Engineer: The target is the bacterial nucleoid-associated protein G4Y79_21510: MSKKRRGVPGGMPGGGGAGMGGMMAQLQKMQADMAEAQEALEHETVEVSVGGGALTIVITGHQRVQSININPDVIDFEDEEWTTDLQDLLVSAVNQAIEQSQTMAAERMEKITGGLGDMLPPGMGGLMG

The starting antibody Fv, numbered sequentially along each chain, is: VH: EVQLVESGGGLVQPGGSLRLSCAASGFIFSLEDMHWVRQAPGKGLEWVGLIDPKKGITIYDPKFQDRATISADNSKNTAYLQMNSLRAEDTAVYYCARLDPLFQLYWGQGTLVTVSS VL: DIQMTQSPSSLSASVGDRVTITCRASRDIGIYLNWYQQKPGKAPKVLIYYIALLAEGVPSRFSGSGSGTDYTLTISSLQPEDFATYYCLQFYDFPWTFGQGTKVEIK

Predicted complex (target, then binder):
């Protein structure tokens, strides 16, 4: 008897003081806020620096790299492996930039949708993590 | 700009396999469920299954569960659908779709798979 | 599995007509019903979510209502761009299931 046996069927709007109208208004506000956040993330940036400032990457909330700056003052051009070292730094910097872009977007979205709780479908409730 | 591009369709013989790709951009791939839905020519929409790319959790319509595998590669922002033991009735346009936090599906343009001798 | 039955399967209407499409679920699915619009040769597009909320950019001539097992999509004054196939989708429980579709054609 694994039916989704909530005493009020799961996600019945109007169980709280706000009722159906309040739930619908909340969902509409979330939709509007998500659209606004997506627009903002297209232009908002985060900066990643590696190698003691040797490499700096600016990336948007949509994972679009805007700039890469290499500071030659911290690169030892007399080291015969300097290109390999720079390539390794570049891989590290790009991966970090992607991760920070993802974190910025995820945090922005979580602030908007964190209150969805009671409106999740019952099938998804069984997979709550 | 959010985009979903399916690829990998084409002509396949009965008993064969398909492996479709869904390349995603313009959103955080690992944060949204990716769905596969198909549509046979002149017919309606049929849900195949989904993946949560962060947790790797997959859910299938039982009619496909023993021959379909949905997977994701977060480093490529790409979801995949593998189906084996194809039959003529598997001929369809296959869509991928991302699911937003308000349970709205946003669809790619689809890729046609034709299963024919 | 939750079966979704749409009525009618097709209809012919003129520009300006009021169009009503129904979707019946084989069990109570609460608020967990969306509507999608599909034009020939195109991917489906979300029209209404959570029974009645208009997706971004959807004109106000579209409305949704219903509860329990019976749901309705209404187009108050049909426009030329509304000739399409409409699908309901239940997302109450897995597997997710669509109605069979309602094709709206020009009369």
């Amino acid at each position: 008897m694994s039916k989704k046996r909530r005493g009020v069927p799961g996600g019945m709007p109007g169980g709280g003081g706000a009722g159906m109208g309040g739930m619908m208004a909340q969902l509409q506000k979330m939709q509007a806020d998500m659209a606004e956040a997506q627009e903002a993330l297209e232009h908002e940036t985060v900066e990643v620096s590696v190698g003691g400032g040797a490499l700096t990457i600016v990336i948007t909330g949509h994972q679009r790299v805007q700039s890469i700056n290499i500071n030659p003052d911290v690169i030892d051009f007399e080291d015969e492996e300097w290109t390999t070292d720079l390539q390794d730094l570049l891989v590290s910097a790009v991966n970090q930039a992607i991760e920070q872009s993802q974190t910025m977007a995820a945090e922005r979205m979580e602030k908007i949708t964190g209150g969805l709780g009671d409106m999740l479908p019952p099938g998804m409730g069984g997979l709550m993590g | 700009e959010v985009q979903l591009v399916e690829s990998g369709g084409g002509l396949v013989q009965p008993g064969g396999s398909l492996r479709l790709s869904c390349a995603a951009s313009g959103f955080i791939f690992s944060l949204e469920d990716m769905h596969w839905v198909r549509q046979a020519p002149g017919k309606g929409l049929e849900w195949v299954g989904l993946i949560d790319p962060k947790k790797g959790i997959t859910i299938y319509d039982p009619k496909f569960q023993d021959r379909a595998t949905i997977s994701a590669d977060n480093s490529k922002n790409t979801a995949y659908l593998q189906m084996n033991s194809l039959r003529a009735e598997d001929t369809a346009v296959y869509y991928c779709a991302r699911l937003d936090p308000l349970f709205q599906l946003y669809w790619g343009q689809g890729t046609l798979v034709t299963v024919s001798s | 599995d939750i079966q979704m039955t749409q009525s009618p399967s097709s209809l012919s209407a003129s520009v300006g007509d009021r169009v009503t499409i129904t979707c019946r679920a084989s069990r109570d699915i609460g608020i967990y019903l969306n509507w999608y619009q599909q034009k020939p040769g195109k991917a489906p597009k979300v029209l209404i979510y959570y029974i009645a909320l208009l997706a971004e950019g959807v004109p106000s001539r579209f409305s949704g209502s219903g509860s329990g097992t019976d749901y309705t999509l209404t187009i108050s004054s049909l426009q030329p761009e509304d000739f399409a196939t409409y699908y309901c989708l239940q997302f109450y429980d897995f597997p997710w299931t669509f109605g069979q579709g309602t094709k709206v054609e020009i009369k």

How does it sit?

Analyst: Heavy-chain CDR-H3 reaches between the target helix carrying Met30, Gln31 and Met34 and a greasy stretch from Leu120 to Met124. Light-chain aromatics line target Met119 to Leu127, while CDR-H1 rests near target Ala105 and Ala106. All structures and outcomes here are computed, not measured. A step's edits carry forward only if it beats the baseline, the best design so far.

Engineer: Would heavy-chain Gly26 to Leu, Leu102 to Tyr and Phe103 to Ile leave binding unaffected?

Analyst: No, predicted binding drops sharply. In CDR-H3, Tyr102 hydrogen-bonds to the target Met30 backbone but leaves Gln31. Ile103 only grazes the target Leu120 and Met124 that the larger ring covered, and Leu26 finds no lasting partner. The antibody shifts, plausibly because its central loop fits less well.

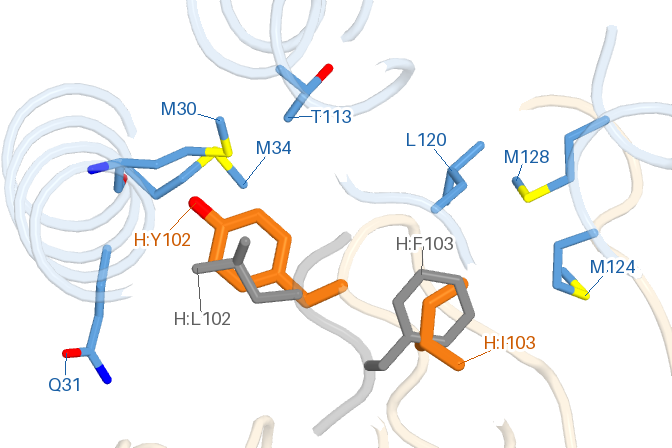
Heavy-chain Leu102 to Tyr and Phe103 to Ile near target Met30, Met34 and Met124, with old side chains gray, new ones orange and target residues blue. Dashes in these pictures mark polar contacts in a single prediction; the description keeps to bonds found in a majority of the models.

Engineer: Does heavy-chain Gly26 to Leu with light-chain Tyr32 to His weaken or strengthen the grip?

Analyst: It strengthens the predicted grip, and this becomes the baseline. In CDR-L1, His32 keeps tyrosine's hydrogen bond to the target Leu120 backbone and adds one to Met119. A compact polar ring may suit this exposed backbone. Leu26 merely brushes target Gln63, though neither edit is tested alone.

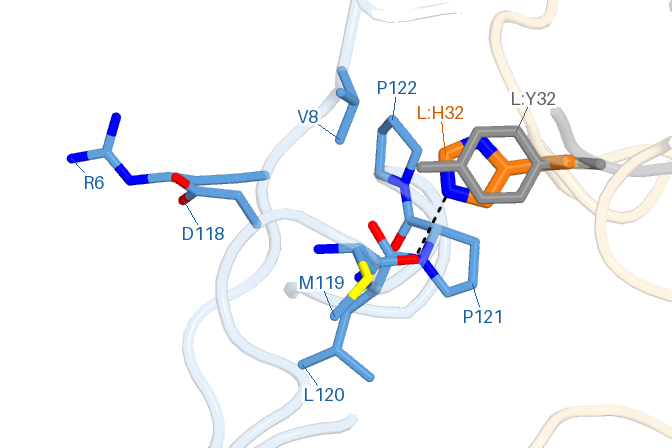
Light-chain Tyr32 to His beside target Met119, Leu120 and Pro121.

Engineer: Is heavy-chain Ile28 to Ser with light-chain Tyr92 to Leu expected to enhance or reduce affinity?

Analyst: It is expected to reduce it. Position 28 is marginal either way. In CDR-L3, Leu92 still meets target Pro122, but its backbone bond to Gly123 disappears, and light-chain His32 lets go of target Leu120.

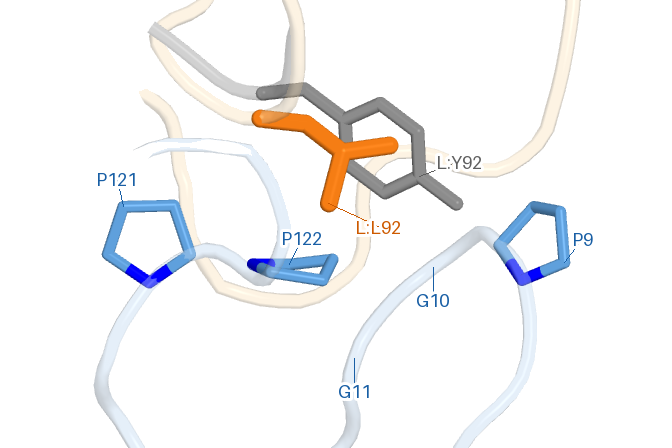
Light-chain Tyr92 to Leu near target Pro121 and Pro122.

Engineer: Up, down or flat after heavy-chain Leu26 to Gly and Asp33 to Phe, plus light-chain Tyr92 to Leu?

Analyst: Down, by prediction. Phe33 covers target Met124, Leu127 and Met128, which aspartate hardly reached, while Gly26 makes no stable contact. Leu92 keeps the bond to target Gly123 this time, yet light-chain His32 again loses target Leu120. That loss may outweigh the new packing.

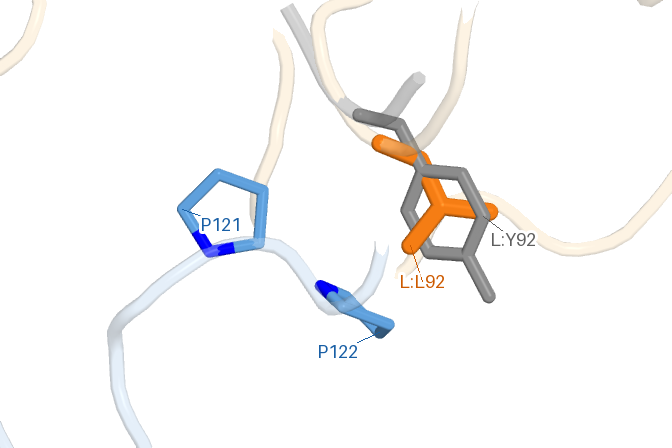
Light-chain Tyr92 to Leu beside target Pro121 and Pro122.

Engineer: Is binding unchanged by heavy-chain Leu102 to Ile and Phe103 to Val, with light-chain Gly30 to Ile and Tyr92 to Val?

Analyst: No, computed binding falls. Ile102 adds target Leu27 and Leu116, and Ile30 reaches target Pro9. However, Val103 only skims target Leu120 and Met124, and Val92 slips from Pro122 and Gly123. Valine is probably too short at these sites.

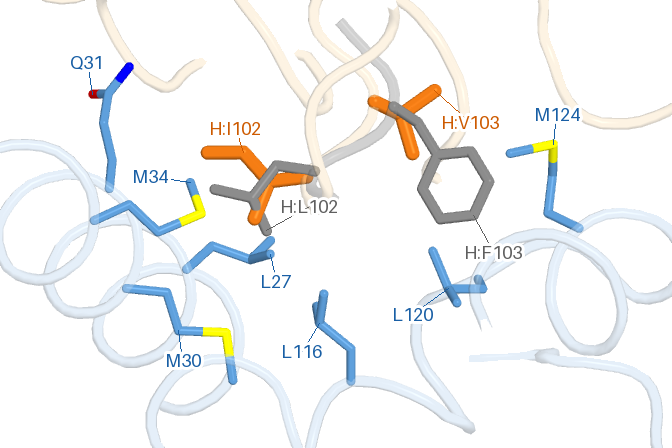
Heavy-chain Leu102 to Ile and Phe103 to Val near target Met30, Met34, Leu120 and Met124.

Engineer: Do heavy-chain Leu26 to Gly, Ile28 to Thr and Asp33 to Pro, with light-chain His32 to Tyr, loosen or tighten the grip?

Analyst: They loosen the modelled grip. Tyr32 gives up the hydrogen bond to target Met119. Pro33 picks up target Met128, while Gly26 and Thr28 offer little. The antibody also moves, and light-chain Tyr92 loses its bond to target Gly123.

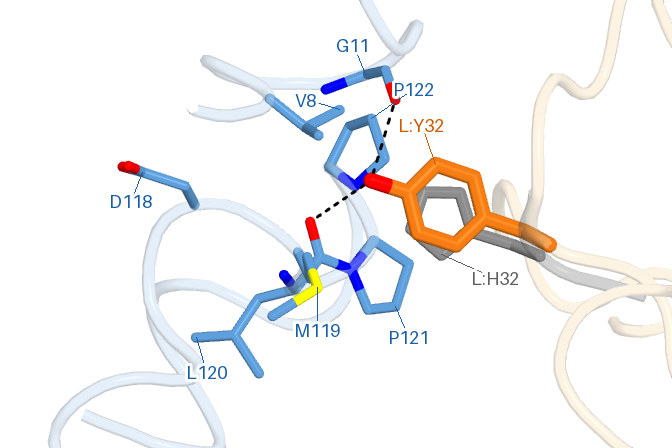
Light-chain His32 to Tyr against target Met119 to Pro122.

Engineer: Should heavy-chain Leu31 to Tyr, Asp33 to Phe and Lys55 to Arg raise or lower affinity?

Analyst: They are expected to raise it, and all three join the baseline. Where leucine met only target Ala106, Tyr31 spans Ala105, Ala106 and Met109 and hydrogen-bonds to Gln38. Phe33 replaces a charge with a ring against greasy target Met124, Leu127 and Met128. Arg55 retains lysine's bond to the target Leu127 backbone. The larger CDR-H1 surface plausibly helps, but the credit cannot be divided.

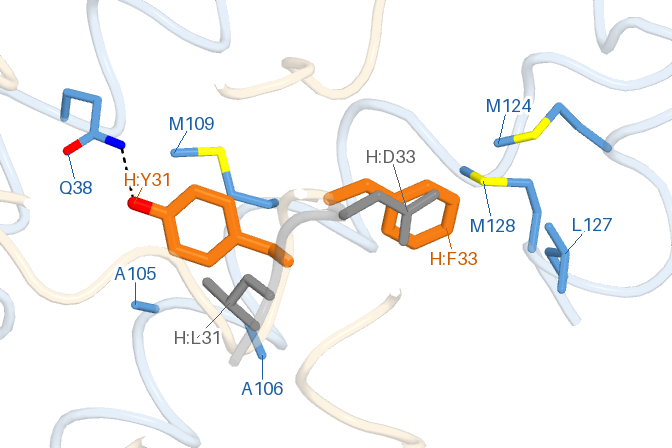
Heavy-chain Leu31 to Tyr and Asp33 to Phe near target Gln38, Ala106, Met124 and Leu127.

Engineer: On this baseline, is binding up, down or flat after heavy-chain Ile28 to Ser and light-chain Tyr92 to Leu?

Analyst: Far down, in the prediction. Ser28 gains target Gln102, but heavy-chain Phe27 and Ser30 lose their hold on it, and Leu26 leaves target His62. Leu92 preserves tyrosine's contacts, so the visible losses lie in CDR-H1.

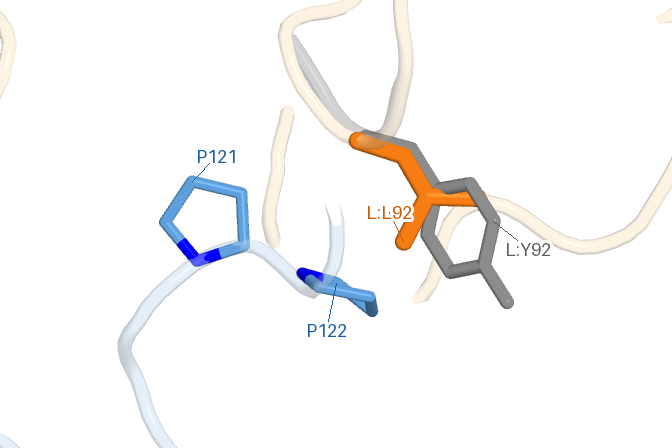
Light-chain Tyr92 to Leu next to target Pro121 and Pro122.

Engineer: Would heavy-chain Leu26 to Gly, Ile28 to Ser and Asp100 to Tyr, with light-chain Tyr92 to Met, leave binding as it is?

Analyst: No, predicted binding rises, making this the baseline. Tyr100 stays against target Met34 and hydrogen-bonds to Gln38, a reach aspartate lacks. Heavy-chain Tyr31 now engages target Glu107 and Glu110. Gly26 bonds through its backbone to target Gln63, Ser28 meets Gln102, and Met92 keeps Pro122 and Gly123. Ser28 also appears in losing steps, so its company seems to matter.

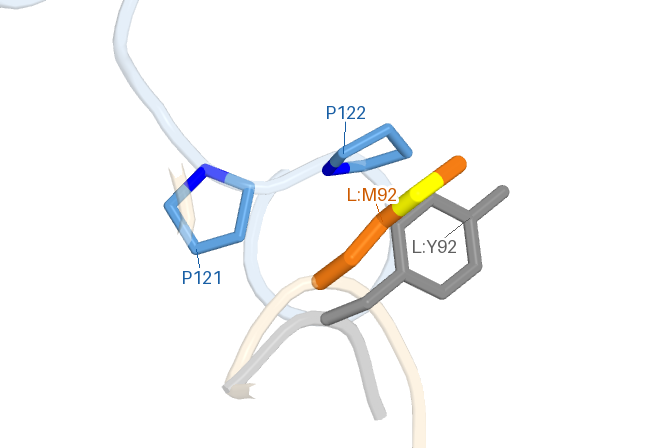
Light-chain Tyr92 to Met beside target Pro121 and Pro122.

Engineer: Does heavy-chain Pro101 to Ala, with light-chain Tyr50 to Thr, Leu53 to Arg and Phe94 to Gly, weaken or strengthen the grip?

Analyst: It greatly weakens the predicted grip. No reliable placement emerges, so the new contacts are unknown. The old side chains covered target Leu27, Met34, Met109, Met124 and Leu127. Shrinking three and charging the other probably removes too much hydrophobic surface.

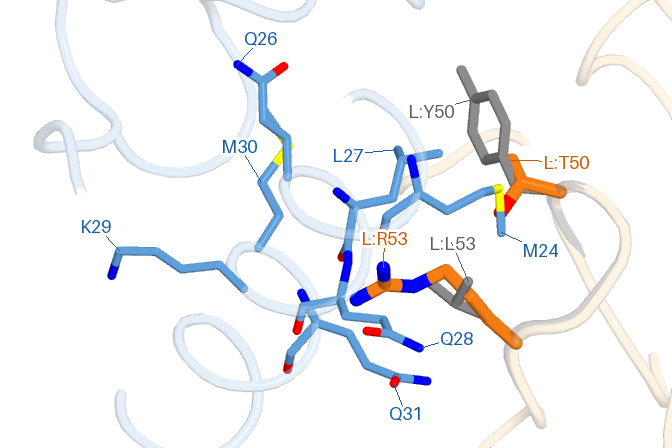
Light-chain Leu53 to Arg and Tyr50 to Thr, laid onto the baseline pose near target Leu27, Gln28 and Gln31.

Engineer: Are light-chain Leu53 to Met, Leu54 to Met and Phe91 to Val expected to enhance or reduce affinity?

Analyst: They are expected to reduce it greatly. The CDR-L2 methionines preserve the old contacts, with Met53 adding target Met24. Val91 largely loses target Pro121, and light-chain His32 drops its bond to target Met119. Aromatic rings stack well on proline, so removing Phe91 is a plausible cause.

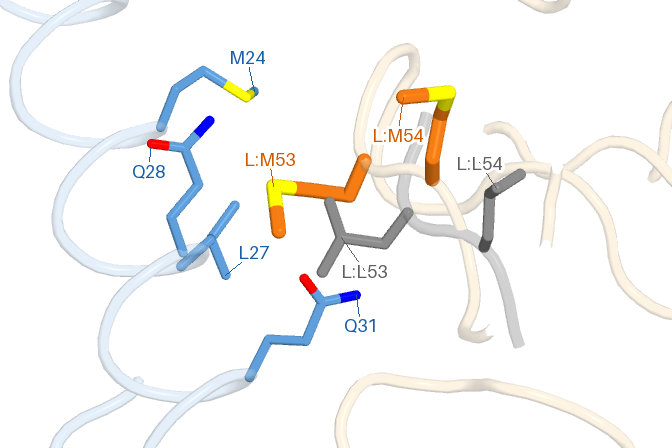
Light-chain Leu53 to Met and Leu54 to Met near target Met24, Leu27 and Gln31.

Engineer: Up, down or flat after heavy-chain Ile57 to Val and Leu99 to Phe, plus light-chain Leu54 to Gln?

Analyst: Steeply down, as computed. Val57 settles against target Leu127, Phe99 stays peripheral, and Gln54 keeps the backbone bond to target Gln31. Heavy-chain Tyr100 loses target Met34 and light-chain Met92 loses its bond to target Gly123, but the edited residues' own contacts don't explain the fall.

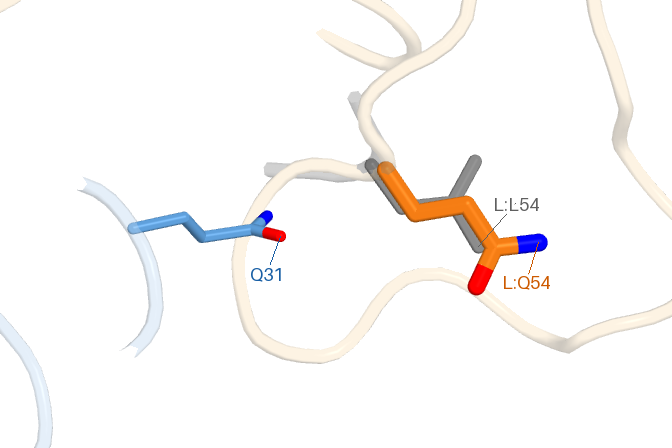
Light-chain Leu54 to Gln beside target Gln31.

Engineer: Is binding unaffected by heavy-chain Tyr100 to Glu and Phe103 to Tyr, with light-chain Tyr50 to Asp and Trp96 to Asn?

Analyst: No, modelled binding drops heavily, and the antibody docks differently. Glu100 and Tyr103 move to the region around target Gln26. Asp50 and Asn96 disengage, where the rings had held target Leu27, Met119 and Met124. These polar replacements seem ill suited to so greasy a surface.

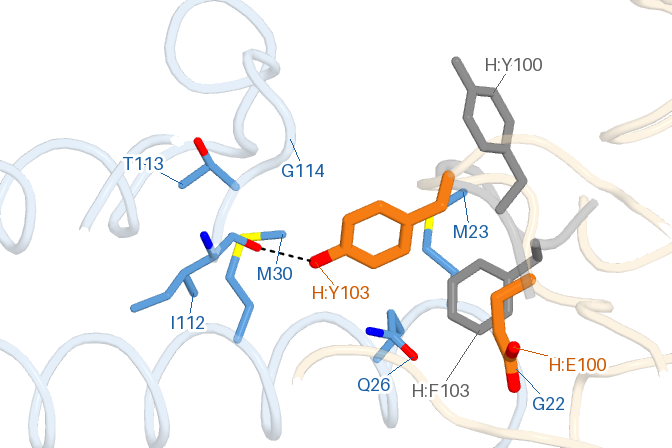
Heavy-chain Phe103 to Tyr and Tyr100 to Glu, with the old binder laid onto the new pose near target Gly22, Gln26, Met30 and Ile112.

Engineer: Do heavy-chain Phe33 to Pro, Arg55 to Lys and Tyr100 to Asp, with light-chain His32 to Tyr, loosen or tighten the grip?

Analyst: They loosen the predicted grip severely. Pro33 abandons target Met124 and Leu127, and Asp100 abandons Met34 and Gln38. Lys55 loses the backbone bond to target Leu127, while Tyr32 bonds to Leu120 instead of Met119. Several anchors go together, so none takes the blame alone.

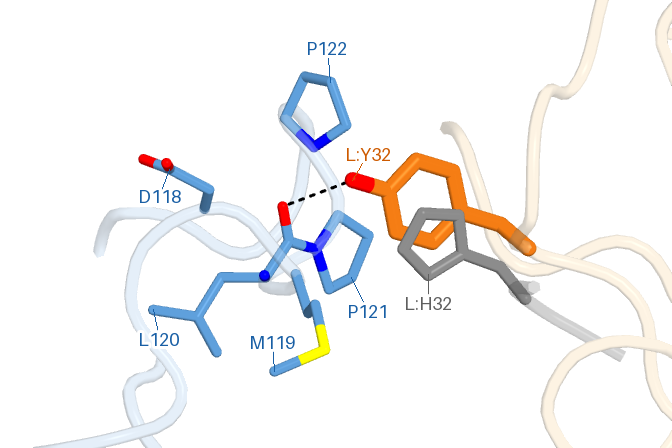
Light-chain His32 to Tyr alongside target Met119 to Pro122.

Engineer: Should heavy-chain Tyr31 to Ile, Phe33 to Leu and Arg55 to Lys, with light-chain His32 to Phe, raise or lower affinity?

Analyst: They are expected to lower it substantially, and the antibody is displaced. Ile31 loses target Glu107 and Glu110, while Leu33 and Lys55 only brush Leu127. Phe32 lies along target Met119 to Pro122, but its ring cannot hydrogen-bond. Hydrophobicity alone seems insufficient here.

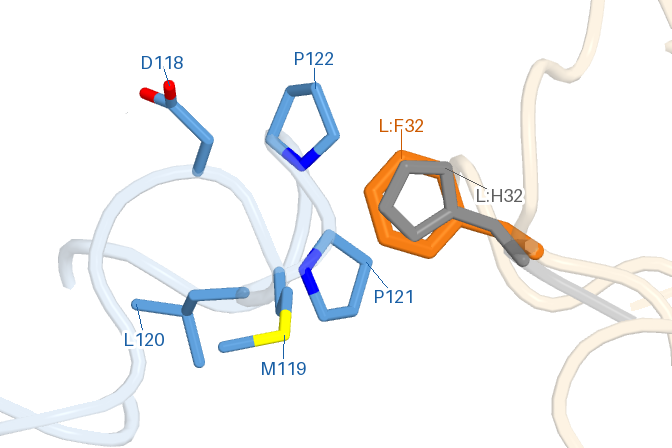
Light-chain His32 to Phe against target Met119 to Pro122.

Engineer: Up, down or flat after heavy-chain Asp52 to Asn and Arg55 to Lys, plus light-chain Met92 to Tyr?

Analyst: Down, by prediction. Asn52 remains marginal, and Lys55 bonds to the target Gly129 backbone instead of Leu127. Tyr92 keeps target Pro122 but lacks the Gly123 bond it makes in earlier designs. Heavy-chain Tyr31 also leaves target Glu107 and Glu110, so the cost may be indirect.

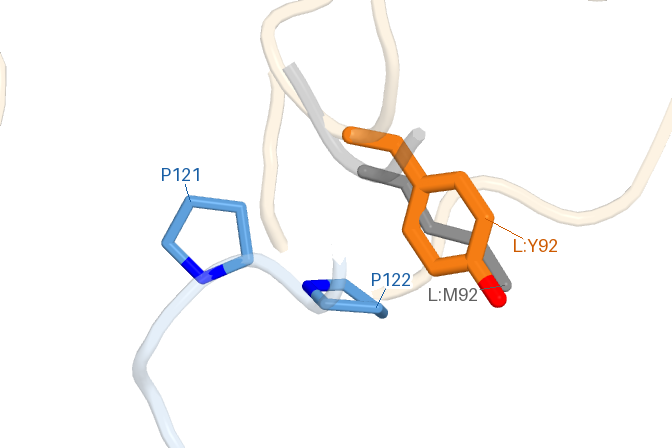
Light-chain Met92 to Tyr near target Pro121 and Pro122.

Engineer: Would heavy-chain Phe27 to Thr, Ile57 to Trp and Leu102 to Val leave binding unaffected?

Analyst: No, predicted binding falls drastically, with no trustworthy placement. Phe27 and Ile57 were peripheral, whereas Leu102 bridged target Met30, Met34, Thr113 and Leu116. Valine may be too short for that, though the bulky tryptophan or the lost Phe27 ring could also disturb the loops.

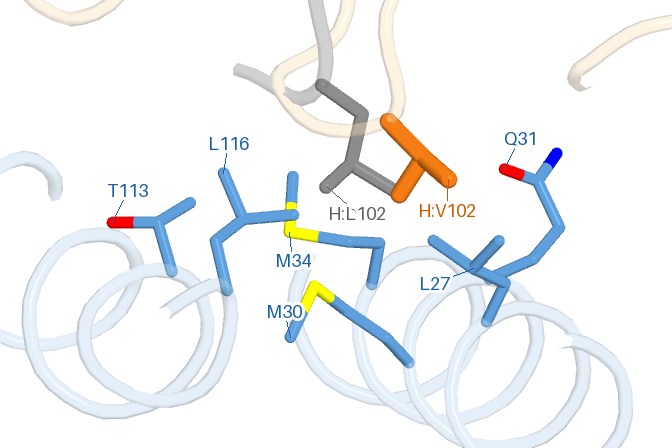
Heavy-chain Leu102 to Val near target Met30, Met34, Thr113 and Leu116.

Engineer: Which design is best overall?

Analyst: The baseline from the ninth step, predicted to bind far better than the start, with a confidently modelled interface. It carries heavy-chain Ile28 to Ser, Leu31 to Tyr, Asp33 to Phe, Lys55 to Arg and Asp100 to Tyr, plus light-chain Tyr32 to His and Tyr92 to Met.

Its sequence is: VH: EVQLVESGGGLVQPGGSLRLSCAASGFSFSYEFMHWVRQAPGKGLEWVGLIDPKRGITIYDPKFQDRATISADNSKNTAYLQMNSLRAEDTAVYYCARLYPLFQLYWGQGTLVTVSS VL: DIQMTQSPSSLSASVGDRVTITCRASRDIGIHLNWYQQKPGKAPKVLIYYIALLAEGVPSRFSGSGSGTDYTLTISSLQPEDFATYYCLQFMDFPWTFGQGTKVEIK

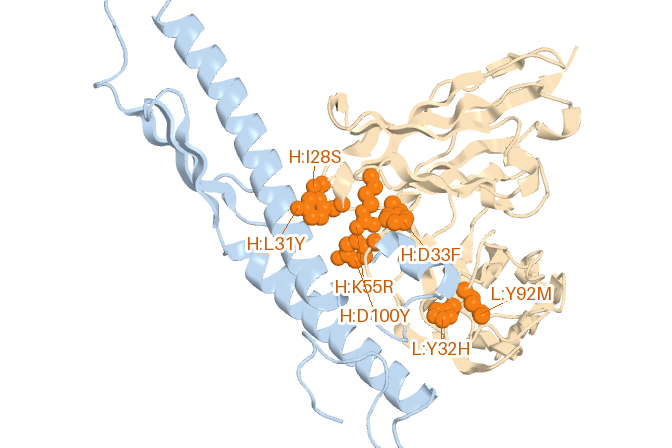
The whole final complex, with the target pale blue, the binder pale orange and side chains that differ from the start as orange spheres.

Engineer: What does this target want from a binder?

Analyst: The predictions favor large hydrophobic side chains on its methionine- and leucine-rich surface. Heavy-chain Pro101 and Leu102 cover target Met34, and light-chain Tyr50 and Leu53 cover target Leu27. Heavy-chain Phe33 and Phe103, with light-chain Phe91, Phe94 and Trp96, enclose the target stretch from Leu120 to Met128.

Around that core, they favor side chains that also hydrogen-bond: heavy-chain Tyr31 to target Glu107, heavy-chain Tyr100 to target Gln38, and light-chain His32 and heavy-chain Arg55 to the target backbone. Light-chain Met92 sits well against target Pro122.

They disfavor shrinking the core rings, putting charges on the greasy patches and removing those hydrogen bonds. Because the edits come in groups, these preferences are inferences about combinations rather than single residues.